# Mutating a minibinder against a DUF1902 domain-containing protein

The target was a DUF1902 domain-containing protein from Gammaproteobacteria.

Target sequence: MKKTFNLDHPKIKVPRVVDSVKHEIRKFLKKERKKPLPSDTKYWGFDCRCGQSEEAAAVVELPLLMETIDDLVANNVMTIYVEITAKAVKVEDSPR

Starting minibinder: SEEEEEEERLLRSYERAAQSLEGAREFIRWIRRNRRRLRRLSRNARRIRAAYNFAQDTIDDLQ

Computed backbone of the complex, before any changes:
Amino acid sequence: MKKTFNLDHPKIKVPRVVDSVKHEIRKFLKKERKKPLPSDTKYWGFDCRCGQSEEAAAVVELPLLMETIDDLVANNVMTIYVEITAKAVKVEDSPR
Amino acid sequence: SEEEEEEERLLRSYERAAQSLEGAREFIRWIRRNRRRLRRLSRNARRIRAAYNFAQDTIDDLQ
Repeated sequence: MKKTFNLDHPKIKVPRVVDSVKHEIRKFLKKERKKPLPSDTKYWGFDCRCGQSEEAAAVVELPLLMETIDDLVANNVMTIYVEITAKAVKVEDSPR
Repeated sequence: SEEEEEEERLLRSYERAAQSLEGAREFIRWIRRNRRRLRRLSRNARRIRAAYNFAQDTIDDLQ
């Protein structure tokens, strides 16, 4: 996923737009996790970047993406770029 | 303190591991065993809740 979300909607309040963004991200992750694993792959991992634009995006731990979005919204950021890239995590590359 | 720094490093390690079914299960077990201690890391409370929710989603998706 490489997508810019605009939270400034003429008819929908920001908290509800944010909920829809989070739902879309969760739906994307669920879909990617169900894809068949390549050979020598233990599980699908994900690299994640997030920020107010593609150029300003920073690496974030995926488990903290939703909190990162909330922090941007709390700082009045109304355009949020999210990048989530699936990677095949091999047995030897796994942190466990 | 040194103990708090070690606990924060361990928290980050569990967070990174939570993308797999086994890692997510271990993270949730660790949080449940250490609820009282983790409550004292109040500056991490939002972070811990966000990562716990992610770990639960990982389990739901892969189980």

All structures and binding outcomes here were predicted by computation, not measured.

## Variant 1

When A to V at position 17 and R to L at position 46 were introduced, the predicted complex was far weaker, with no reliable pose. Binder A17 had made no steady contact, but R46 had formed a salt bridge with target D71. Leucine cannot pair with an acid, which may have contributed.

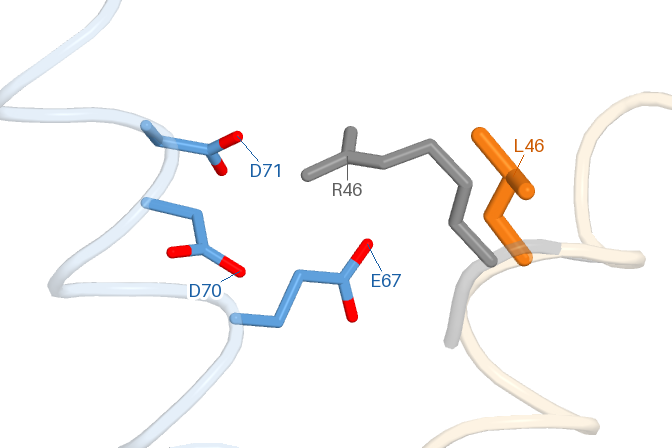
R to L at position 46 near target E67, D70 and D71, with the old side chain gray, the new one orange and target residues blue. Throughout, dashed lines are the polar contacts of just the one model drawn; the text goes by what most predictions agree on, which may be fewer bonds.

## Variant 2

Against the target, R to L at position 47 with L to M at position 62 made for a far worse predicted binder that could not be placed confidently. Binder R47 had rested on target L64 and made a backbone hydrogen bond with E67, while binder L62 had only grazed target R33. Neither mutation could be blamed individually.

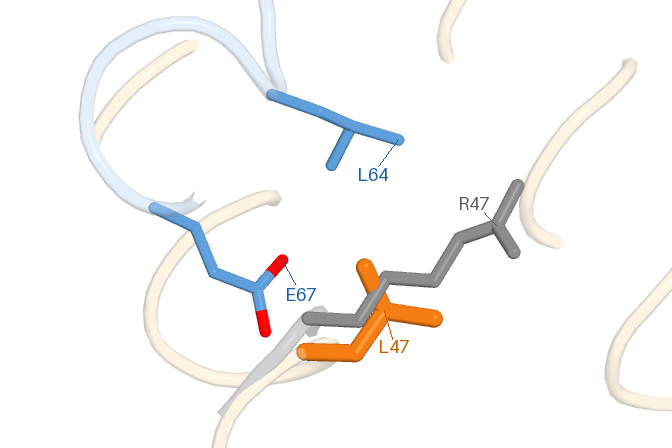
R to L at position 47, overlaid on the earlier pose, with target L64 and E67.

## Variant 3

Per the model, binding after Y to P at position 14, Q to S at 19, D to N at 60 and L to M at 62 fell far below the starting design's, leaving no dependable pose. Of these binder residues, only Q19 had been firmly engaged, hydrogen-bonding to the backbone of target F46 and lying against target L62. Serine may have been too short, and proline could have disrupted the first helix.

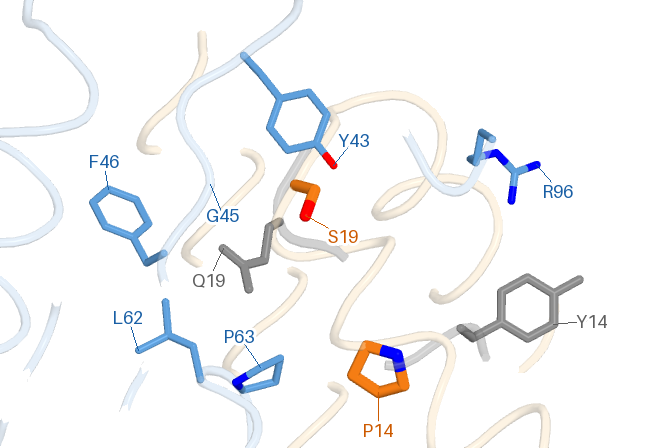
Q to S at position 19 and Y to P at 14, overlaid on the earlier pose, with target F46, L62 and R96.

## Variant 4

Carrying E to I at position 15 and D to N at position 57, the binder was predicted to attach far more firmly. Binder E15 had touched target L64, whereas isoleucine covered both P63 and L64, plausibly suiting this nonpolar patch better than an acid. N57 stayed against target R26 without the salt bridge, and binder R47 gained one with target E67. This variant became the incumbent, the design on which further mutations were made.

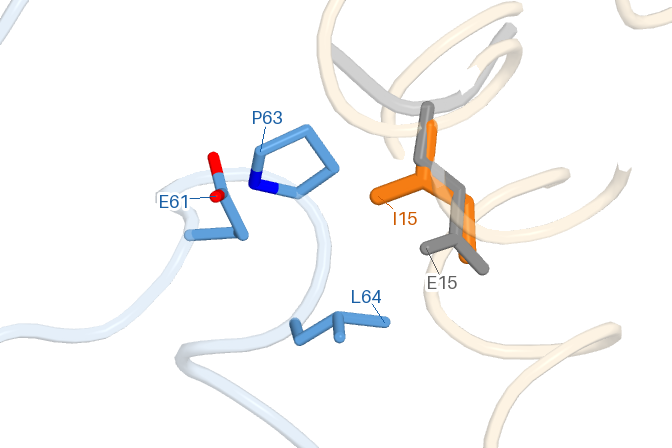
E to I at position 15, with target E61, P63 and L64.

## Variant 5

The variant with Q to N at position 19, F to N at 54, D to Q at 61 and L to K at 62 showed greatly reduced predicted binding and no trustworthy pose. Binder F54 had covered target L62 and P63, and D61 had paired with target R26 and R33. Removing both the ring and the negative charge while shortening Q19 probably weakened several anchors at once.

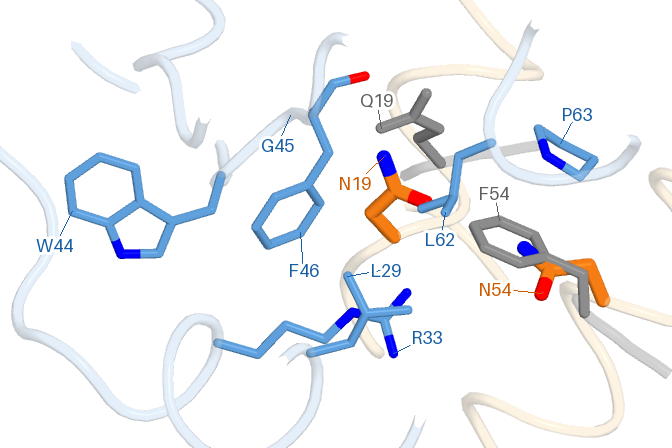
Q to N at position 19 and F to N at 54, with target F46, L62 and P63.

## Variant 6

With I to V at position 15, A to F at 50, N to T at 57 and T to D at 58, the modelled complex was much weaker and its arrangement uncertain. Binder A50 had sat at the edge of target P63 and E67, perhaps with no room for a ring. The mutations also trimmed I15 and replaced T58, which had hydrogen-bonded to target R33.

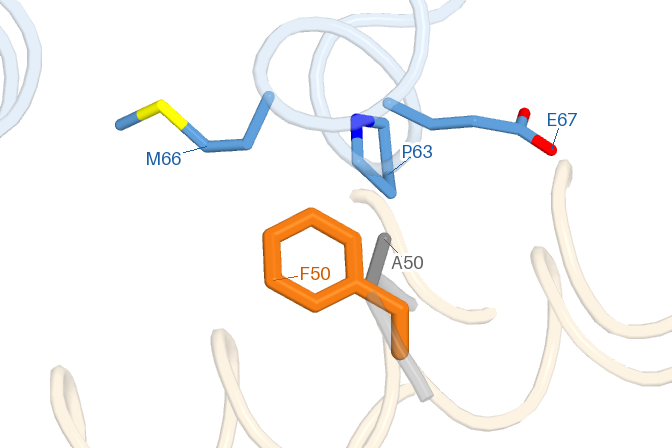
A to F at position 50, overlaid on the earlier pose, with target P63, M66 and E67.

## Variant 7

A to S at position 51 with D to E at position 61 made for a far worse predicted binder. Serine brushed target P63 and L64 as alanine had. Glutamate, however, only skimmed target K30 and lost aspartate's salt bridges to target R26 and R33; binder T58 also lost its hydrogen bond. The charge was unchanged, suggesting that side-chain length mattered here.

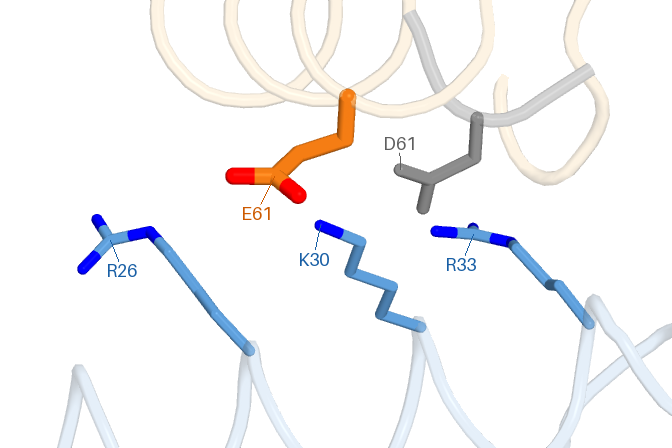
D to E at position 61, with target R26, K30 and R33.

## Variant 8

Predicted binding after I to R at position 15 and R to H at position 47 dropped far below the incumbent's. Binder R15 still lay on target P63 and L64 and bridged to E61, but binder R16 lost its own bridge to that acid. H47 kept target L64 and gave up E67, while binder T58 left target R33. The new salt bridge thus looked more like an exchange than a gain.

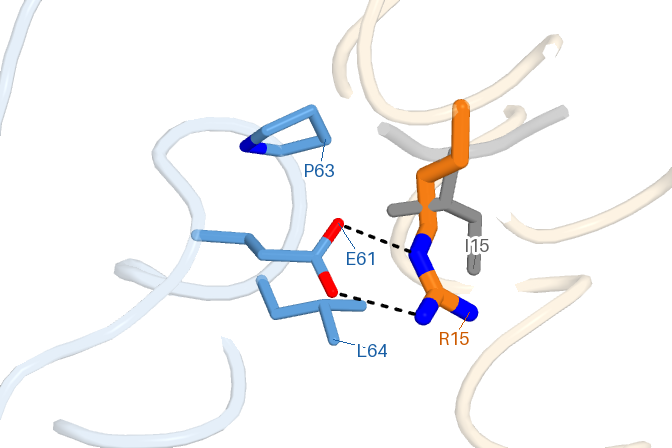
I to R at position 15, with target E61, P63 and L64.

## Variant 9

With R to A at position 47 and T to V at position 58, the binder was expected to attach more firmly, and it became the incumbent. Alanine kept only the backbone hydrogen bond with target E67, and valine lost threonine's hydrogen bond to target R33. Meanwhile, binder R46 settled against E67 and binder L62 against R33. Neighbours may have compensated, though the contacts did not clearly explain the gain.

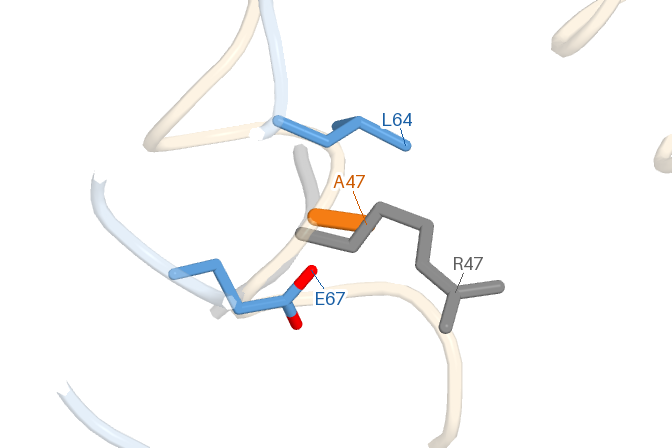
R to A at position 47, with target L64 and E67.

## Variant 10

The variant with A to L at position 47 and N to Y at position 57 showed sharply reduced predicted binding. Leucine touched target L64 but lost the E67 hydrogen bond, and tyrosine stayed against target R26. The pose shifted, separating binder I15 from target L64 and breaking Q19's hydrogen bond to target F46. The added bulk may have displaced the binder.

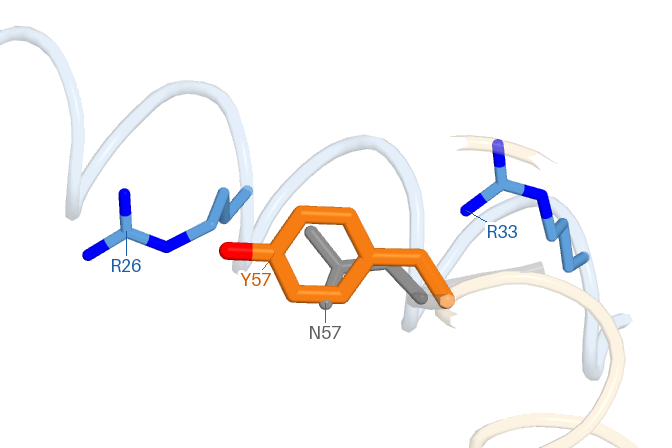
N to Y at position 57, with target R26 and R33.

## Variant 11

When Q to M at position 19, A to I at 50, V to D at 58 and D to E at 61 were introduced, the predicted complex was far weaker, without a credible pose. Methionine lacks the amide with which binder Q19 could hydrogen-bond to target F46. Glutamate at 61 had already accompanied lost salt bridges in variant 7, making it another suspect.

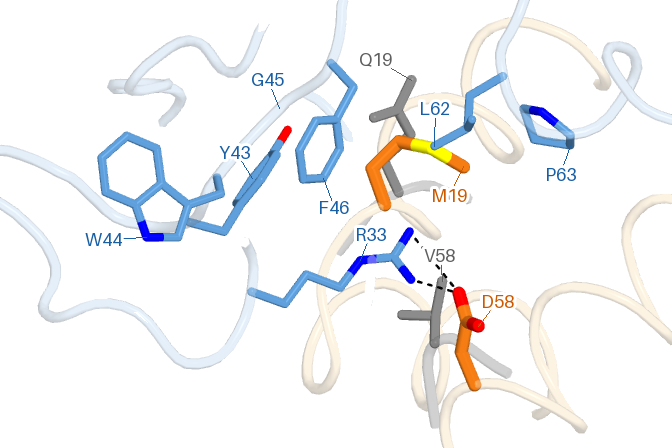
Q to M at position 19 and V to D at 58, with target R33, F46 and L62.

## Variant 12

Together, S to L at position 20, A to F at 47, D to S at 61 and L to M at 62 made for a much poorer predicted binder with no settled pose. Serine could not reproduce binder D61's salt bridges. Larger side chains might also have crowded target Y43, beside binder S20, and target E67, beside A47.

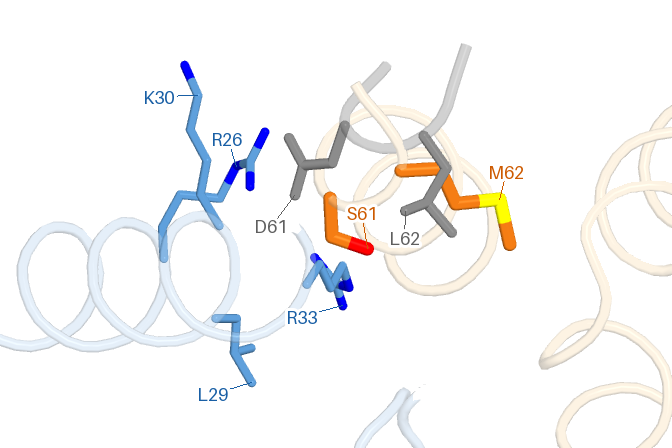
D to S at position 61 and L to M at 62, overlaid on the earlier pose, with target R26, K30 and R33.

## Variant 13

Per the model, binding after S to A at position 13, E to R at 22, E to R at 26 and N to D at 57 moved upward, giving a new incumbent. Restored D57 paired with target R26, while binder D61 lost that bridge.

The binder also engaged the target's C-terminal tail. Binder A13, Y14 and R26 gathered on target P95, L10 met target R96, and S20 hydrogen-bonded to target E92, which binder R22 just reached. Replacing two acids with arginines may have made the binder more welcoming to this partly acidic tail, although no mutation was tested alone.

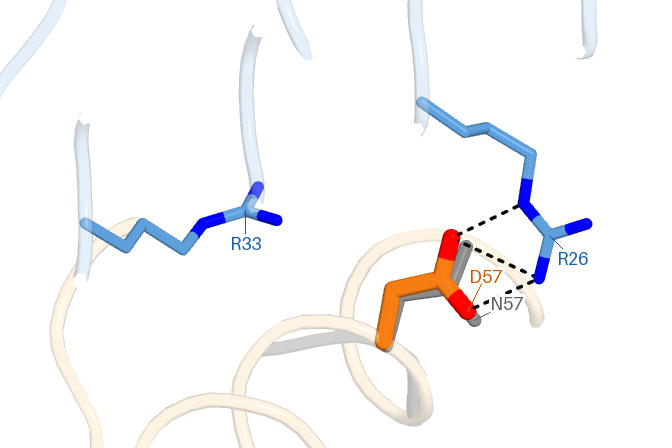
N to D at position 57, with target R26 and R33.

## Variant 14

Carrying R to I at position 46 and A to L at position 50, the binder was predicted to attach far less firmly. Isoleucine still touched target E67 but lost arginine's salt bridges to E67 and D71. Leucine reached target M66 and E67, while binder A47 lost its backbone hydrogen bond. Nonpolar contact seemed a poor substitute for charge pairing on this acidic surface.

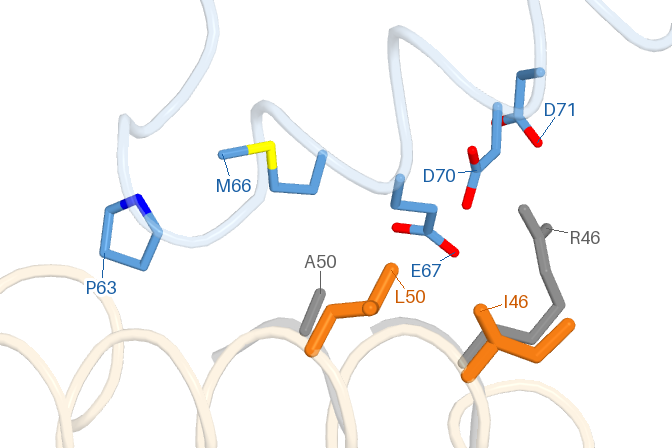
A to L at position 50 and R to I at 46, with target M66, E67 and D71.

## Variant 15

The variant with L to A at position 10 and R to S at position 16 showed roughly unchanged predicted binding, so the incumbent stayed. Alanine lost leucine's contact with target R96, and serine hydrogen-bonded to target E61, against which arginine had rested. Either both positions were tolerant or their effects cancelled.

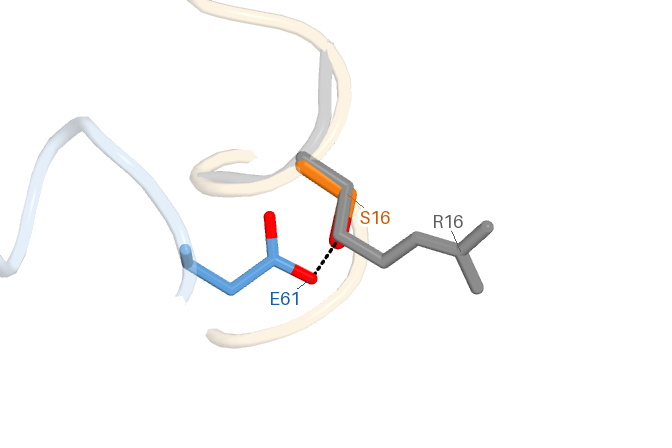
R to S at position 16, with target E61.

## Variant 16

When Y to F at position 14 and A to P at position 51 were introduced, the modelled complex was weaker. Phenylalanine kept target P95 and added R96, and proline made fuller contact with target P63 and L64. However, binder R26 left P95 and R46 lost its bridge to target E67. Proline, which cannot donate a backbone hydrogen bond, may have distorted the third helix.

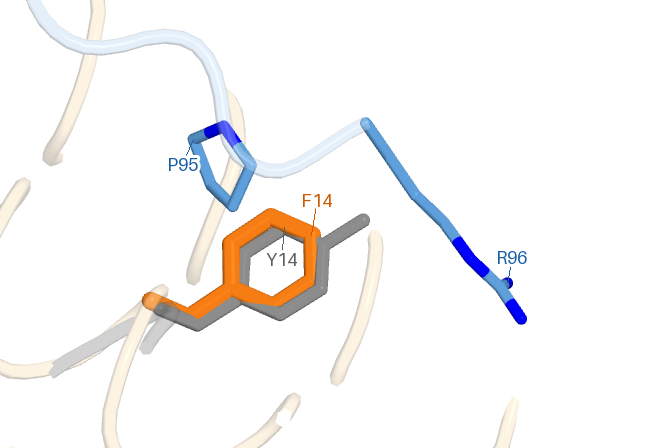
Y to F at position 14, with target P95 and R96.

## Variant 17

A to M at position 13 with A to K at position 50 made for a worse predicted binder. Methionine lost alanine's contact with target P95, as did binder R26. Lysine bridged to target D70 but approached the similarly charged target K22, and binder A47's hydrogen bond disappeared. Both sites appeared better suited to a small side chain.

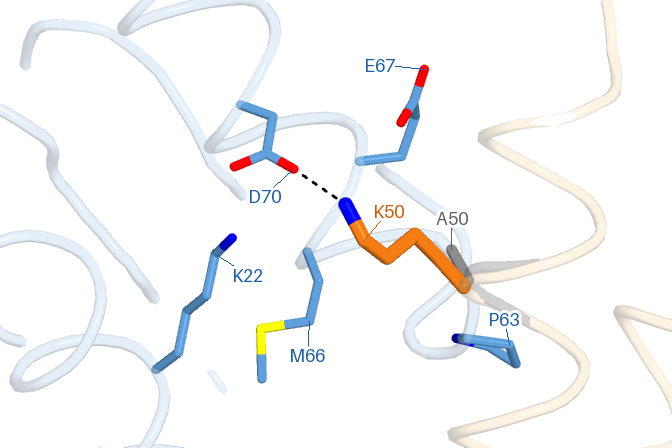
A to K at position 50, with target K22, E67 and D70.

## Variant 18

Predicted binding after I to Y at position 15, Q to F at 19, A to M at 51 and F to V at 54 fell steeply. The pose shifted, with binder Y15 and M51 touching target P63 but no longer L64. F19 lay on target Y43 and lacked the hydrogen bond to F46, while V54 retained target L62 and P63. Redistributing bulk probably spoiled the fit around this nonpolar patch.

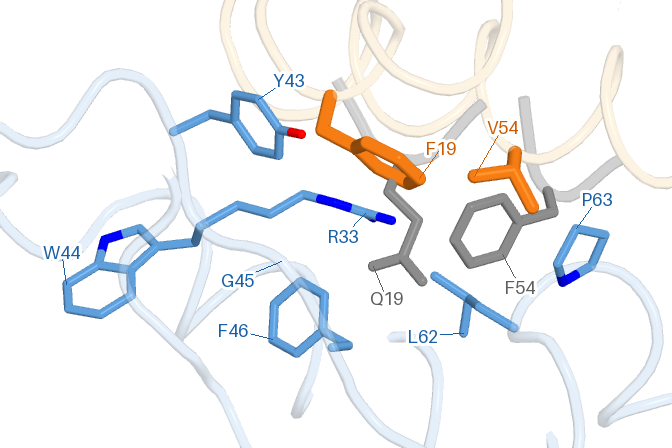
Q to F at position 19 and F to V at 54, with target Y43, F46, L62 and P63.

## Variant 19

With Y to G at position 14 and A to E at position 17, the binder was expected to attach much less firmly. Neither new residue made steady contact, and binder L10, A13 and S20 lost their contacts with the target's tail. Glycine removed the ring that had rested on target P95, and glutamate may have repelled target D93, which alanine had brushed.

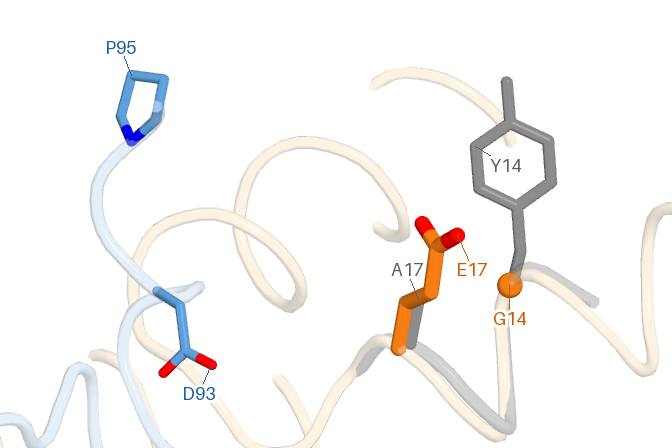
Y to G at position 14 and A to E at 17, with target D93 and P95.

## What this target wants from a binder

Variant 13 was the best overall, with a confidently modelled interface and far better predicted binding than the start. It carried the mutations of variants 4, 9 and 13, with position 57 back at aspartate.

Final sequence: SEEEEEEERLLRAYIRAAQSLRGARRFIRWIRRNRRRLRRLSRNARAIRAAYNFAQDVIDDLQ

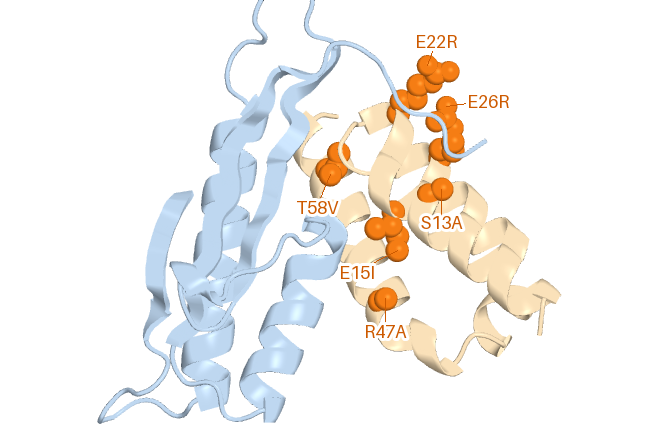
The final complex, with the target pale blue, the binder pale orange and side chains differing from the start as orange spheres.

Because mutations always came in groups, individual preferences remain inferences. The predictions favor nonpolar side chains at binder positions 15 and 54, here isoleucine and phenylalanine, over target L62, P63 and L64, with glutamine at 19 hydrogen-bonding to the backbone of target F46. They favor complementary charges on either side: arginine at 46 for target E67 and D71, and aspartate at 61 for target R33. Position 57, facing target R26, accepted aspartate or asparagine. For the target's tail, they favor binder A13, an aromatic ring at 14 and arginine at 26 around target P95, with serine at 20 for target E92.

They also favor keeping alanine at binder positions 17, 47, 50 and 51, while 10 and 16 appeared more forgiving. The changes to avoid are added bulk at those alanines, proline within helices, a nonpolar residue at 46, and replacing Q19 or D61, even with a close chemical relative.